Engineer: The target is the bacterial RelE/StbE replicon stabilization toxin: MTYELEFDPRAWREWQKPGETVKKQFKNKLQQIVQNLRIESARLSDLPDCYKIKLKASGYRLVYQVRDSVVVVYVIAIGKREKAAVYHQANKRL

The starting nanobody is: EVQLVESGGGVVQPGRSLRLSCAASGFTISSYSMHWVRQAPGKGLEWIGNITRRGATYYNPSLKSLVTISRDDSTNTLYLQMNSLRAEDTAIYYCARADNILGFFPGDYDSWGKGTLVTVSS

The two are predicted to dock like this:
Amino acid sequence: MTYELEFDPRAWREWQKPGETVKKQFKNKLQQIVQNLRIESARLSDLPDCYKIKLKASGYRLVYQVRDSVVVVYVIAIGKREKAAVYHQANKRL
Amino acid sequence: EVQLVESGGGVVQPGRSLRLSCAASGFTISSYSMHWVRQAPGKGLEWIGNITRRGATYYNPSLKSLVTISRDDSTNTLYLQMNSLRAEDTAIYYCARADNILGFFPGDYDSWGKGTLVTVSS
């Protein structure tokens, strides 16, 4: 069963900001994640079934939620600033 | 055999609207992410937007206010509505199939149509 990738409208606007290298890095990781959804070391304990992707070199972070009922990996927030800001934005969008 | 056939292109005056169609055969369009991509003369491919298997739509932000993507599952047809056309919208318009929303890059599509030419000219 292949999960569909969907974006929160605000996350879609945030997707437009990084350059092509960062986009390709996120694309590669998201393609892996739709095949292996839950990476427990990346789980965000305060957010239901949410996980992070961190791009070490650029400092970009992405938060996604696994939504089994609709077979979707839902991208909630993307940002470069402090990790707390990105996780705060993700919480506000749930 | 998987086929995608675009239609509805032609010469249109600036400021007008145009609806392009993409007839799909050999597969069910609601089972794939369907994309519109265009190529203006002398330029690389530009992603316009897509519609996901679930019906969610995503657009290139530079075109967001000008385009709408829809599909009719009963006729297995994808549509691109373009409004307020400009000379810079002159291009060959393609529909393309991908397994996922991330068909933003060349090589992400497993099937393409032959394209339909839109010329915006006064």

Analyst: Nothing here is measured in a lab; the structures and effects are all computed predictions.

Engineer: Numbering each chain sequentially, how do the binder replacements Ala56 to Tyr and Asn100 to Tyr together affect binding strength?

Analyst: Predicted binding strength increases. In CDR2, Ala56 only grazes target Glu6, while the larger Tyr56 rests against it. In CDR3, Asn100 brushes target Gln31, and Tyr100 brushes Lys27 as well. Binder Arg54 loses its contact with target Val72. The added packing may help, but neither replacement can take the credit alone. Both carry forward.

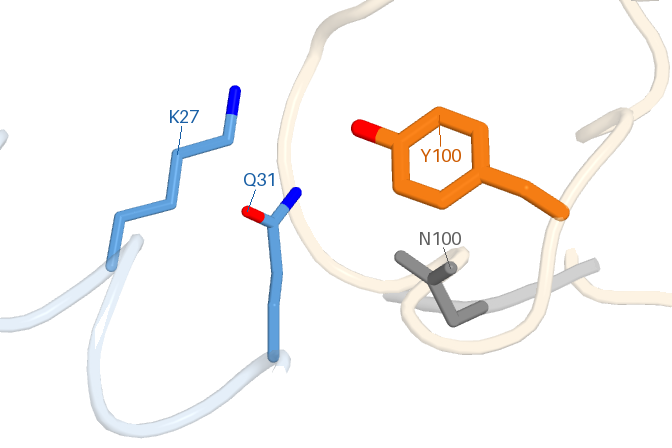
Asn100 to Tyr, with the old binder overlaid on the new pose, the old side chain gray, the new one orange, and target Lys27 and Gln31 blue. The close-ups each come from a single predicted structure, whose polar contacts are dashed; the text counts only contacts that most of the models share.

Engineer: Will Tyr58 to Val with Phe105 to Ile let the binder engage the target more strongly?

Analyst: No, far less strongly, by prediction. Tyr58 in CDR2 hydrogen-bonds to the backbone of target Phe7 and lies against Phe7 and Trp12, while Phe105 in CDR3 meets target Lys27. Both rings give way to smaller, branched side chains, and the mutant cannot be placed reliably, so its contacts are unknown.

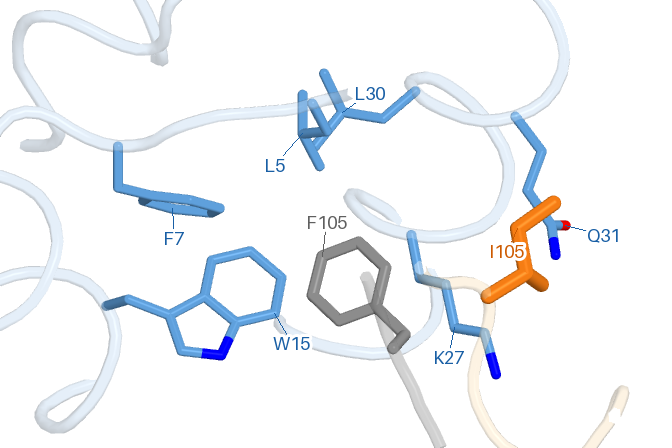
Phe105 to Ile, overlaid on the earlier pose near target Phe7, Trp15 and Lys27.

Engineer: With Arg53 to Asp and Tyr58 to Val, does the binder still hold on as well?

Analyst: No, it is predicted to hold on much less well. Arg53 in CDR2 forms a salt bridge with target Glu4 and hydrogen-bonds to the backbone of target Thr2. Aspartate would put a negative charge near that glutamate. Repulsion is plausible, but the Tyr58 ring goes too, and there is no dependable structure to inspect.

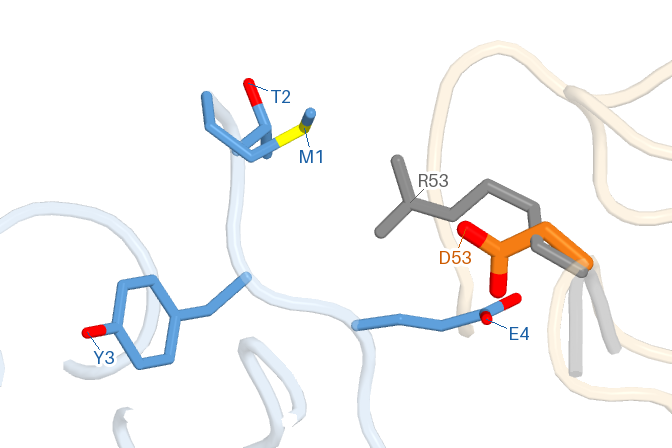
Arg53 to Asp, overlaid on the earlier pose near target Thr2 and Glu4.

Engineer: Estimate whether Arg53 to Tyr with Arg54 to Phe improves, impairs or maintains binding.

Analyst: It likely impairs binding severely, going by the prediction. These neighboring CDR2 arginines pair with target Glu4 and Glu6, respectively. The mutant has no convincing placement, perhaps because neutral rings cannot replace either salt bridge.

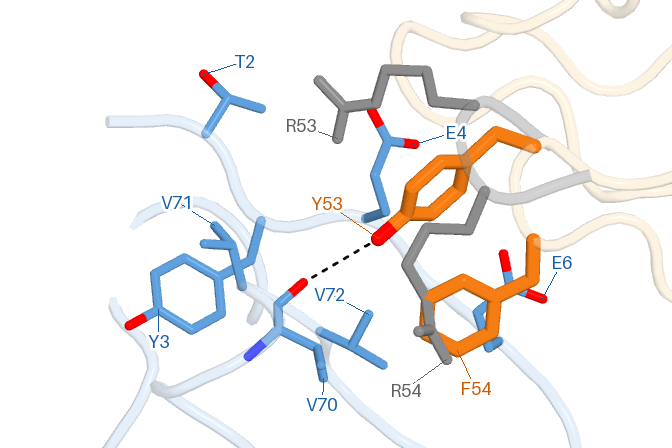
Arg53 to Tyr and Arg54 to Phe, with target Glu4, Glu6 and Val70.

Engineer: Where does the mutant with Tyr56 to His and Ile101 to Met stand relative to the best design so far?

Analyst: About level in predicted binding. His56 lies against target Glu6 as tyrosine does, so either ring seems to serve. At CDR3 position 101, neither isoleucine nor methionine keeps a steady target contact here. Neither replacement is kept.

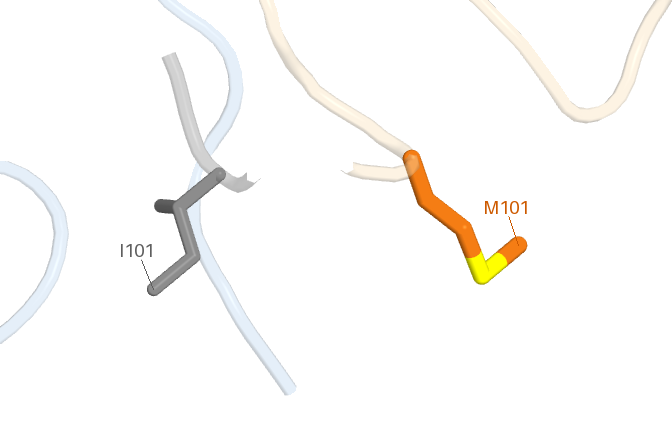
Ile101 to Met, with the old binder overlaid on the new pose and no target residue close enough to draw.

Engineer: What is the impact of Thr52 to Arg with Tyr58 to Phe?

Analyst: Computed binding strength decreases sharply. Thr52 in CDR2 sits against target Glu4, where arginine would suit the charge but might be too bulky. Phe58 keeps the ring but lacks the hydroxyl that bonds to the backbone of target Phe7. No reliable pose emerges, and either replacement could be responsible.

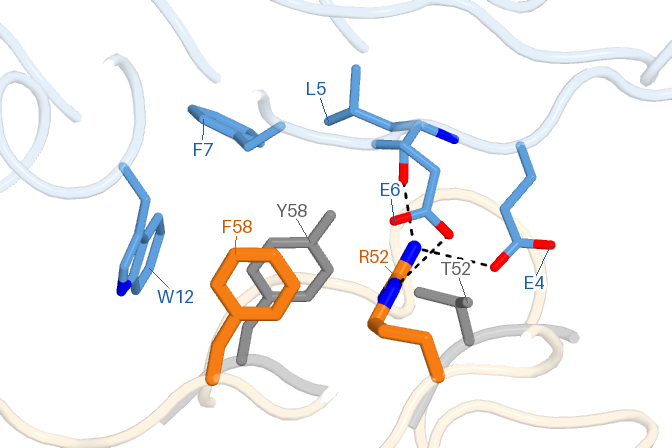
Thr52 to Arg and Tyr58 to Phe, with target Glu4, Phe7 and Trp12.

Engineer: Will Tyr58 to Val alone make the binder engage more strongly?

Analyst: No, it is expected to engage far less strongly. This replacement is enough to leave the binding pose uncertain. Valine has no hydroxyl for the backbone of target Phe7, and is probably too short to cover Phe7 and Trp12. It could account for the drop in both earlier pairs containing it, though their other replacements may also do harm.

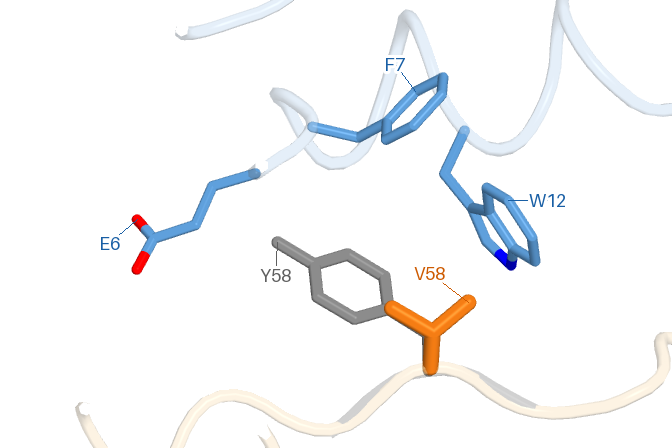
Tyr58 to Val, overlaid on the earlier pose near target Phe7 and Trp12.

Engineer: Does the Tyr58 to Gly mutant hold on as well as the best design so far?

Analyst: No, its predicted hold is much weaker. Glycine removes the whole side chain that meets target Phe7 and Trp12, and again the complex is uncertain. This suggests that valine's problem is more than its branched shape, and that the site needs filling.

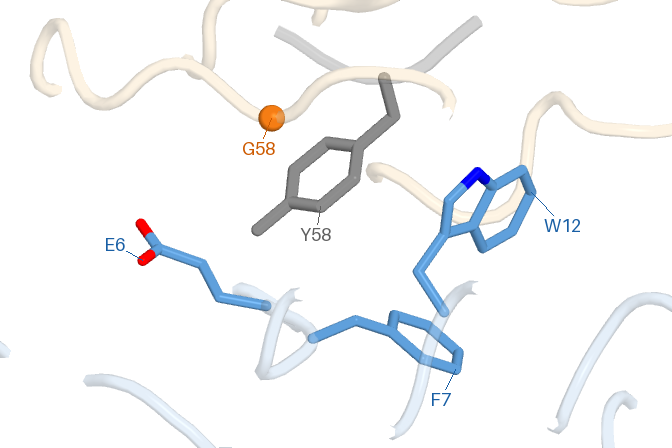
Tyr58 to Gly, with target Glu6, Phe7 and Trp12.

Engineer: Is Ser33 to Val with Asp108 to Tyr likely to improve, impair or maintain binding?

Analyst: The pair is predicted to improve it. Ser33 in CDR1 hydrogen-bonds to target Glu4, while Val33 has no lasting contact. In CDR3, Asp108 has no steady partner at this stage, and Tyr108 only skims target Lys27. Binder Ile101 gains packing against target Gln31, and binder Thr52 loses it against target Glu4. These contacts do not clearly explain the gain. Both replacements carry forward.

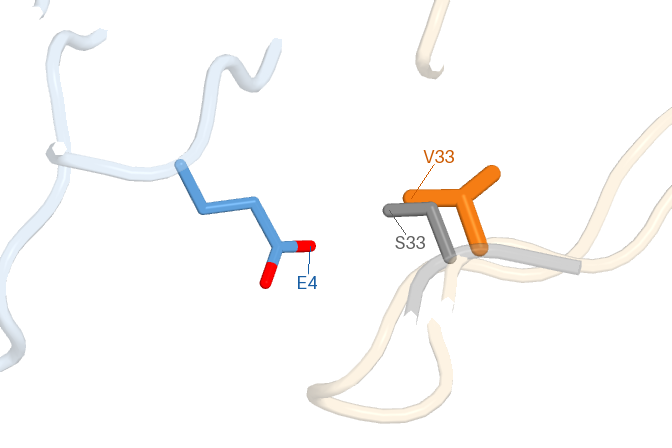
Ser33 to Val, with target Glu4.

Engineer: Where does Phe105 to Val place the binder?

Analyst: Far behind the best design so far in modelled binding. Phe105 now nestles among target Leu5, Phe7, Trp15, Lys27 and Leu30, and valine reaches only Lys27. Binder Thr52 regains its contact with target Glu4, but that apparently cannot make up for vacating a largely hydrophobic patch.

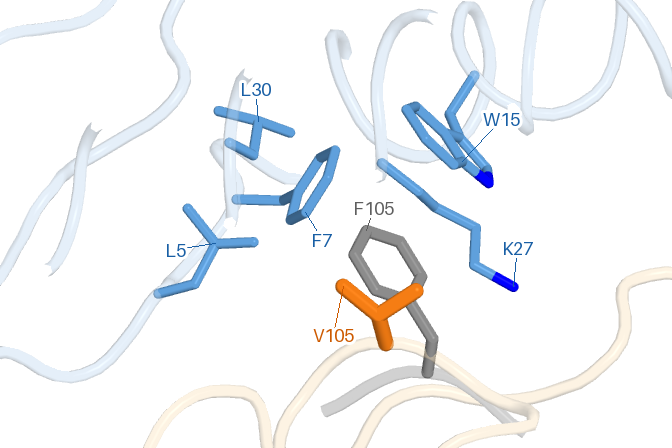
Phe105 to Val, with target Leu5, Phe7, Trp15, Lys27 and Leu30.

Engineer: Identify the impact of Arg54 to Lys on binding strength.

Analyst: Predicted strength decreases greatly. Arg54 forms a salt bridge with target Glu6 and lies along target Val70 and Val72. Lysine keeps the valine contacts but hydrogen-bonds to the Val70 backbone instead of pairing with Glu6. Binder Ile101 also loses target Gln31. Positive charge alone seems insufficient; arginine's reach and broad guanidinium group may be what allow the bridge.

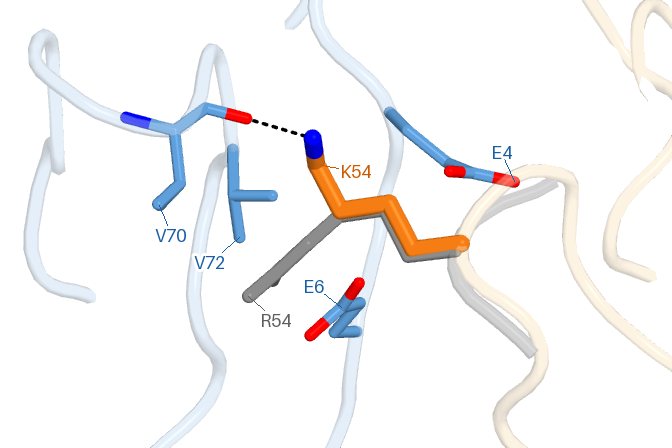
Arg54 to Lys, with target Glu6, Val70 and Val72.

Engineer: Will Arg54 to Ile give stronger engagement?

Analyst: No, much weaker engagement is predicted. Isoleucine only grazes target Glu6, losing the salt bridge and the valine contacts. Binder Thr52 comes against Glu6 as Tyr56 leaves it, and binder Phe105 loses target Leu30. As with lysine, the missing bridge is a likely cause.

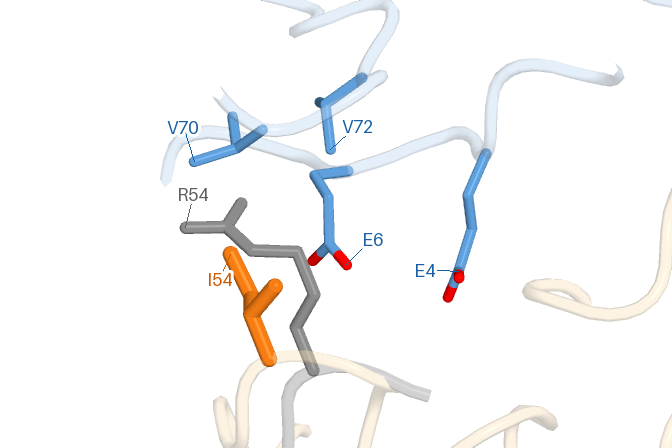
Arg54 to Ile, with target Glu6, Val70 and Val72.

Engineer: Does the binder keep its hold with Arg53 to Glu and Tyr58 to Phe?

Analyst: No, the computed hold is far poorer. Glu53 would face its own charge at target Glu4, where arginine makes a salt bridge, and the Phe58 side chain cannot hydrogen-bond to target Phe7. No trustworthy pose results, and the two effects cannot be separated.

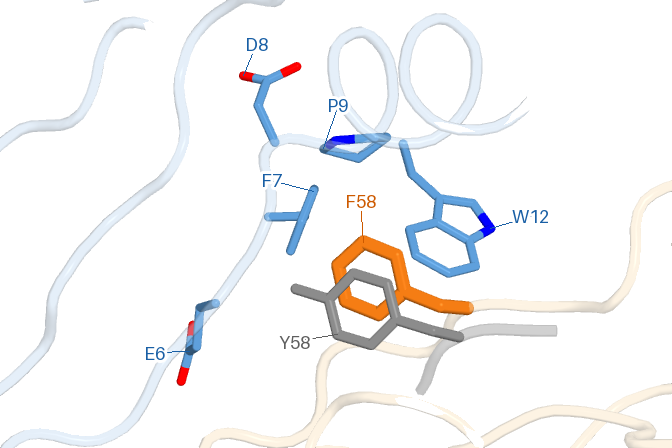
Tyr58 to Phe, with target Phe7, Pro9 and Trp12.

Engineer: Estimate the effect of Tyr59 to Phe with Phe104 to Glu.

Analyst: They likely impair binding heavily, according to the prediction. Tyr59 in CDR2 bonds to target Trp12 through its own backbone, which phenylalanine could also do. Phe104 in CDR3 covers target Leu5, Phe7 and Trp12, where burying a charge should be costly. That makes Glu104 the likelier cause, but it is not isolated and the mutant's placement is unresolved.

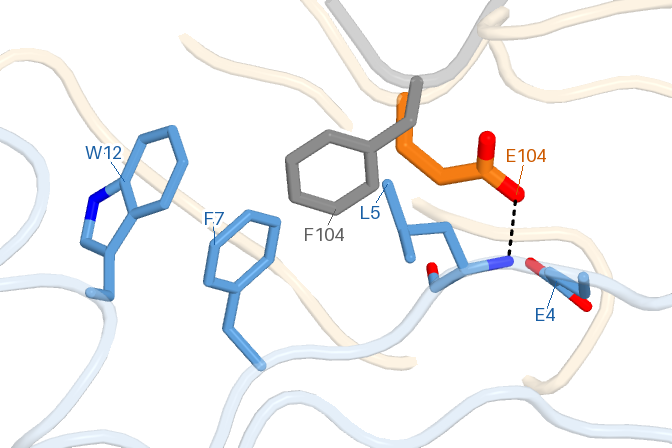
Phe104 to Glu, with target Leu5, Phe7 and Trp12.

Engineer: Where does Tyr100 to Gly stand against the best design so far?

Analyst: Ahead in predicted binding. Tyr100 only brushes target Thr2, whereas glycine lies lightly along target Thr2 through Leu5. Binder Thr52 gains packing and a hydrogen bond with target Glu6, and binder Arg53 bonds to the backbone of target Val71, though binder Ile101 loses target Gln31. Less bulk and a freer backbone may let the loops settle better. Gly100 carries forward.

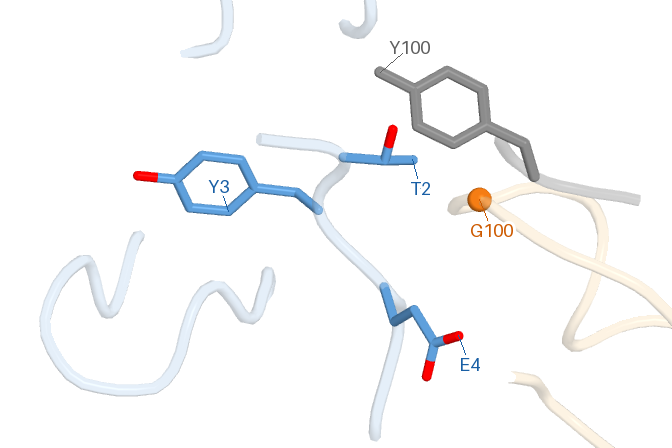
Tyr100 to Gly, with the old binder overlaid on the new pose near target Thr2, Tyr3 and Glu4.

Engineer: How does Tyr56 to Arg affect binding strength?

Analyst: Predicted strength is essentially unaffected. Arginine keeps the packing against target Glu6 and adds a salt bridge, while binder Ile101 loses contact with target Glu4. Glu6 already pairs with binder Arg54, so another positive partner may add little. Tyr56 stays.

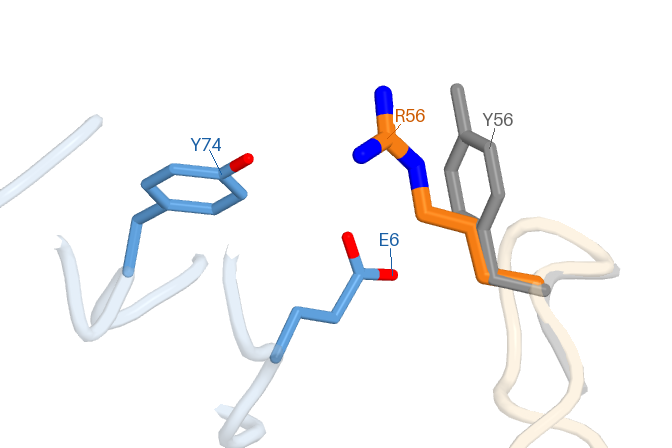
Tyr56 to Arg, with target Glu6 and Tyr74.

Engineer: Will Tyr58 to Met with Asp99 to Gln let the binder engage more strongly?

Analyst: No, about as strongly, by prediction. Met58 loses the hydrogen bond but still covers target Phe7 and Trp12, and adds Pro9. In CDR3, Gln99 removes a negative charge near target Glu4 and just grazes it. The binder's Gly100 backbone bonds to Glu4, and its Ile101 trades that residue for target Leu30 and Gln31. Methionine may be an adequate substitute, or Gln99 may offset its cost. Neither is kept.

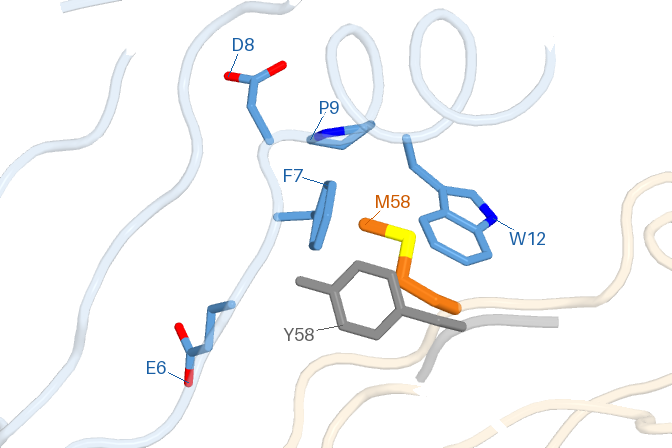
Tyr58 to Met, with target Phe7, Pro9 and Trp12.

Engineer: Does the Tyr58 to Leu mutant hold on as well as before?

Analyst: No, it is expected to hold on less well. Leucine still meets target Trp12 but loses both the packing and the hydrogen bond at target Phe7. Binder Ile101 loses its backbone bond to target Tyr3 and its contact with Glu4, although binder Tyr108 settles against target Lys27. Covering Trp12 alone appears insufficient.

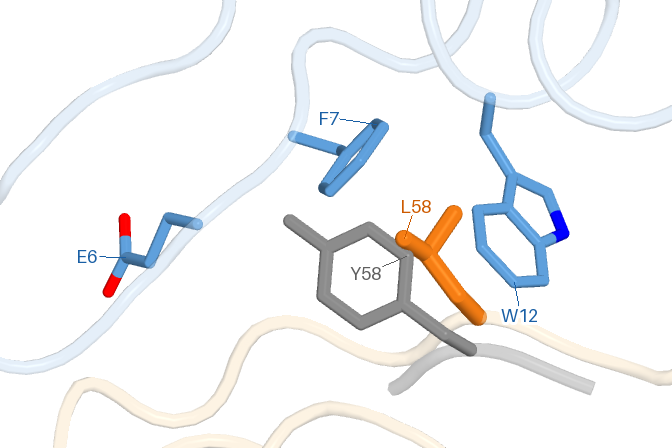
Tyr58 to Leu, with target Phe7 and Trp12.

Engineer: Do Ser31 to His and Tyr59 to Leu improve, impair or maintain binding?

Analyst: They are predicted to maintain it. At CDR1 position 31, both serine and histidine merely skim target Glu4. Leu59 brushes target Trp12 without the backbone hydrogen bond of Tyr59, suggesting that bond is dispensable here. Neither replacement is kept.

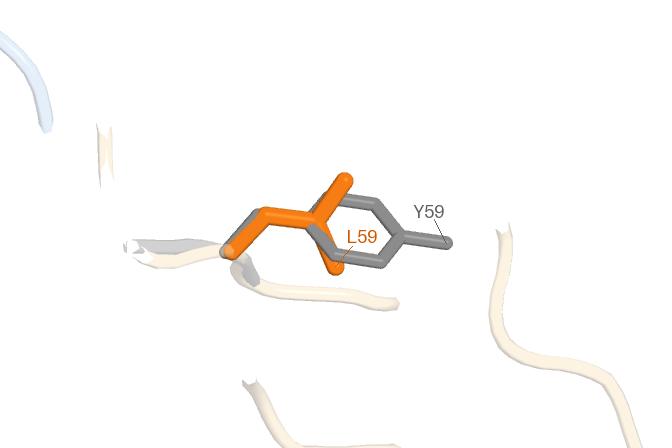
Tyr59 to Leu, with no target residue close enough to draw.

Engineer: Which design is best overall?

Analyst: The one carrying Ser33 to Val, Ala56 to Tyr, Asn100 to Gly and Asp108 to Tyr. It is predicted to bind far better than the start, with a confidently modelled interface. Its sequence is: EVQLVESGGGVVQPGRSLRLSCAASGFTISSYVMHWVRQAPGKGLEWIGNITRRGYTYYNPSLKSLVTISRDDSTNTLYLQMNSLRAEDTAIYYCARADGILGFFPGYYDSWGKGTLVTVSS

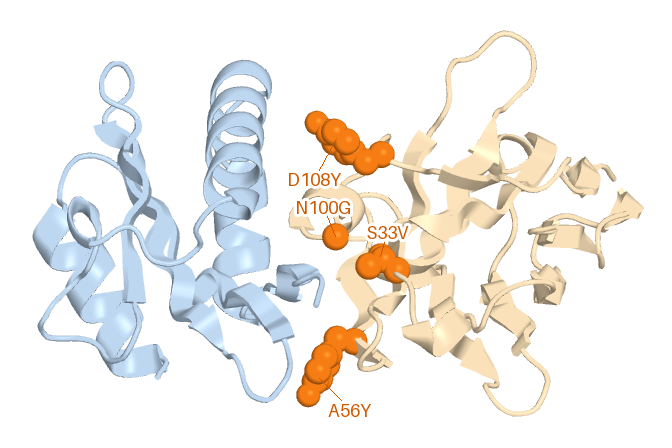
The whole final complex, with the target pale blue, the binder pale orange and side chains that differ from the start as orange spheres.

Engineer: What does this target want from a binder?

Analyst: The predictions favor arginines at binder positions 53 and 54, facing Glu4 and Glu6 on a target strand. The case is clearest at 54, where even lysine falls far short; 53 changes only in pairs. Binder position 58 favors a side chain covering both target Phe7 and Trp12. Tyrosine does so and adds a hydrogen bond, while methionine keeps level alongside Gln99.

In CDR3, they favor Phe105, and less certainly Phe104, on the hydrophobic surface around target Leu5 and Phe7. Glycine suits binder position 100, beside Ile101, which in the final model pairs backbones with target Tyr3 and reaches target Leu5, Val34 and Val73. Binder positions 31, 56 and 59 look more tolerant.

The predictions argue against valine, glycine or leucine at 58, shrinking Phe105 and breaking the Arg54 salt bridge. From paired replacements only, they also disfavor acidic side chains at 53 and 104.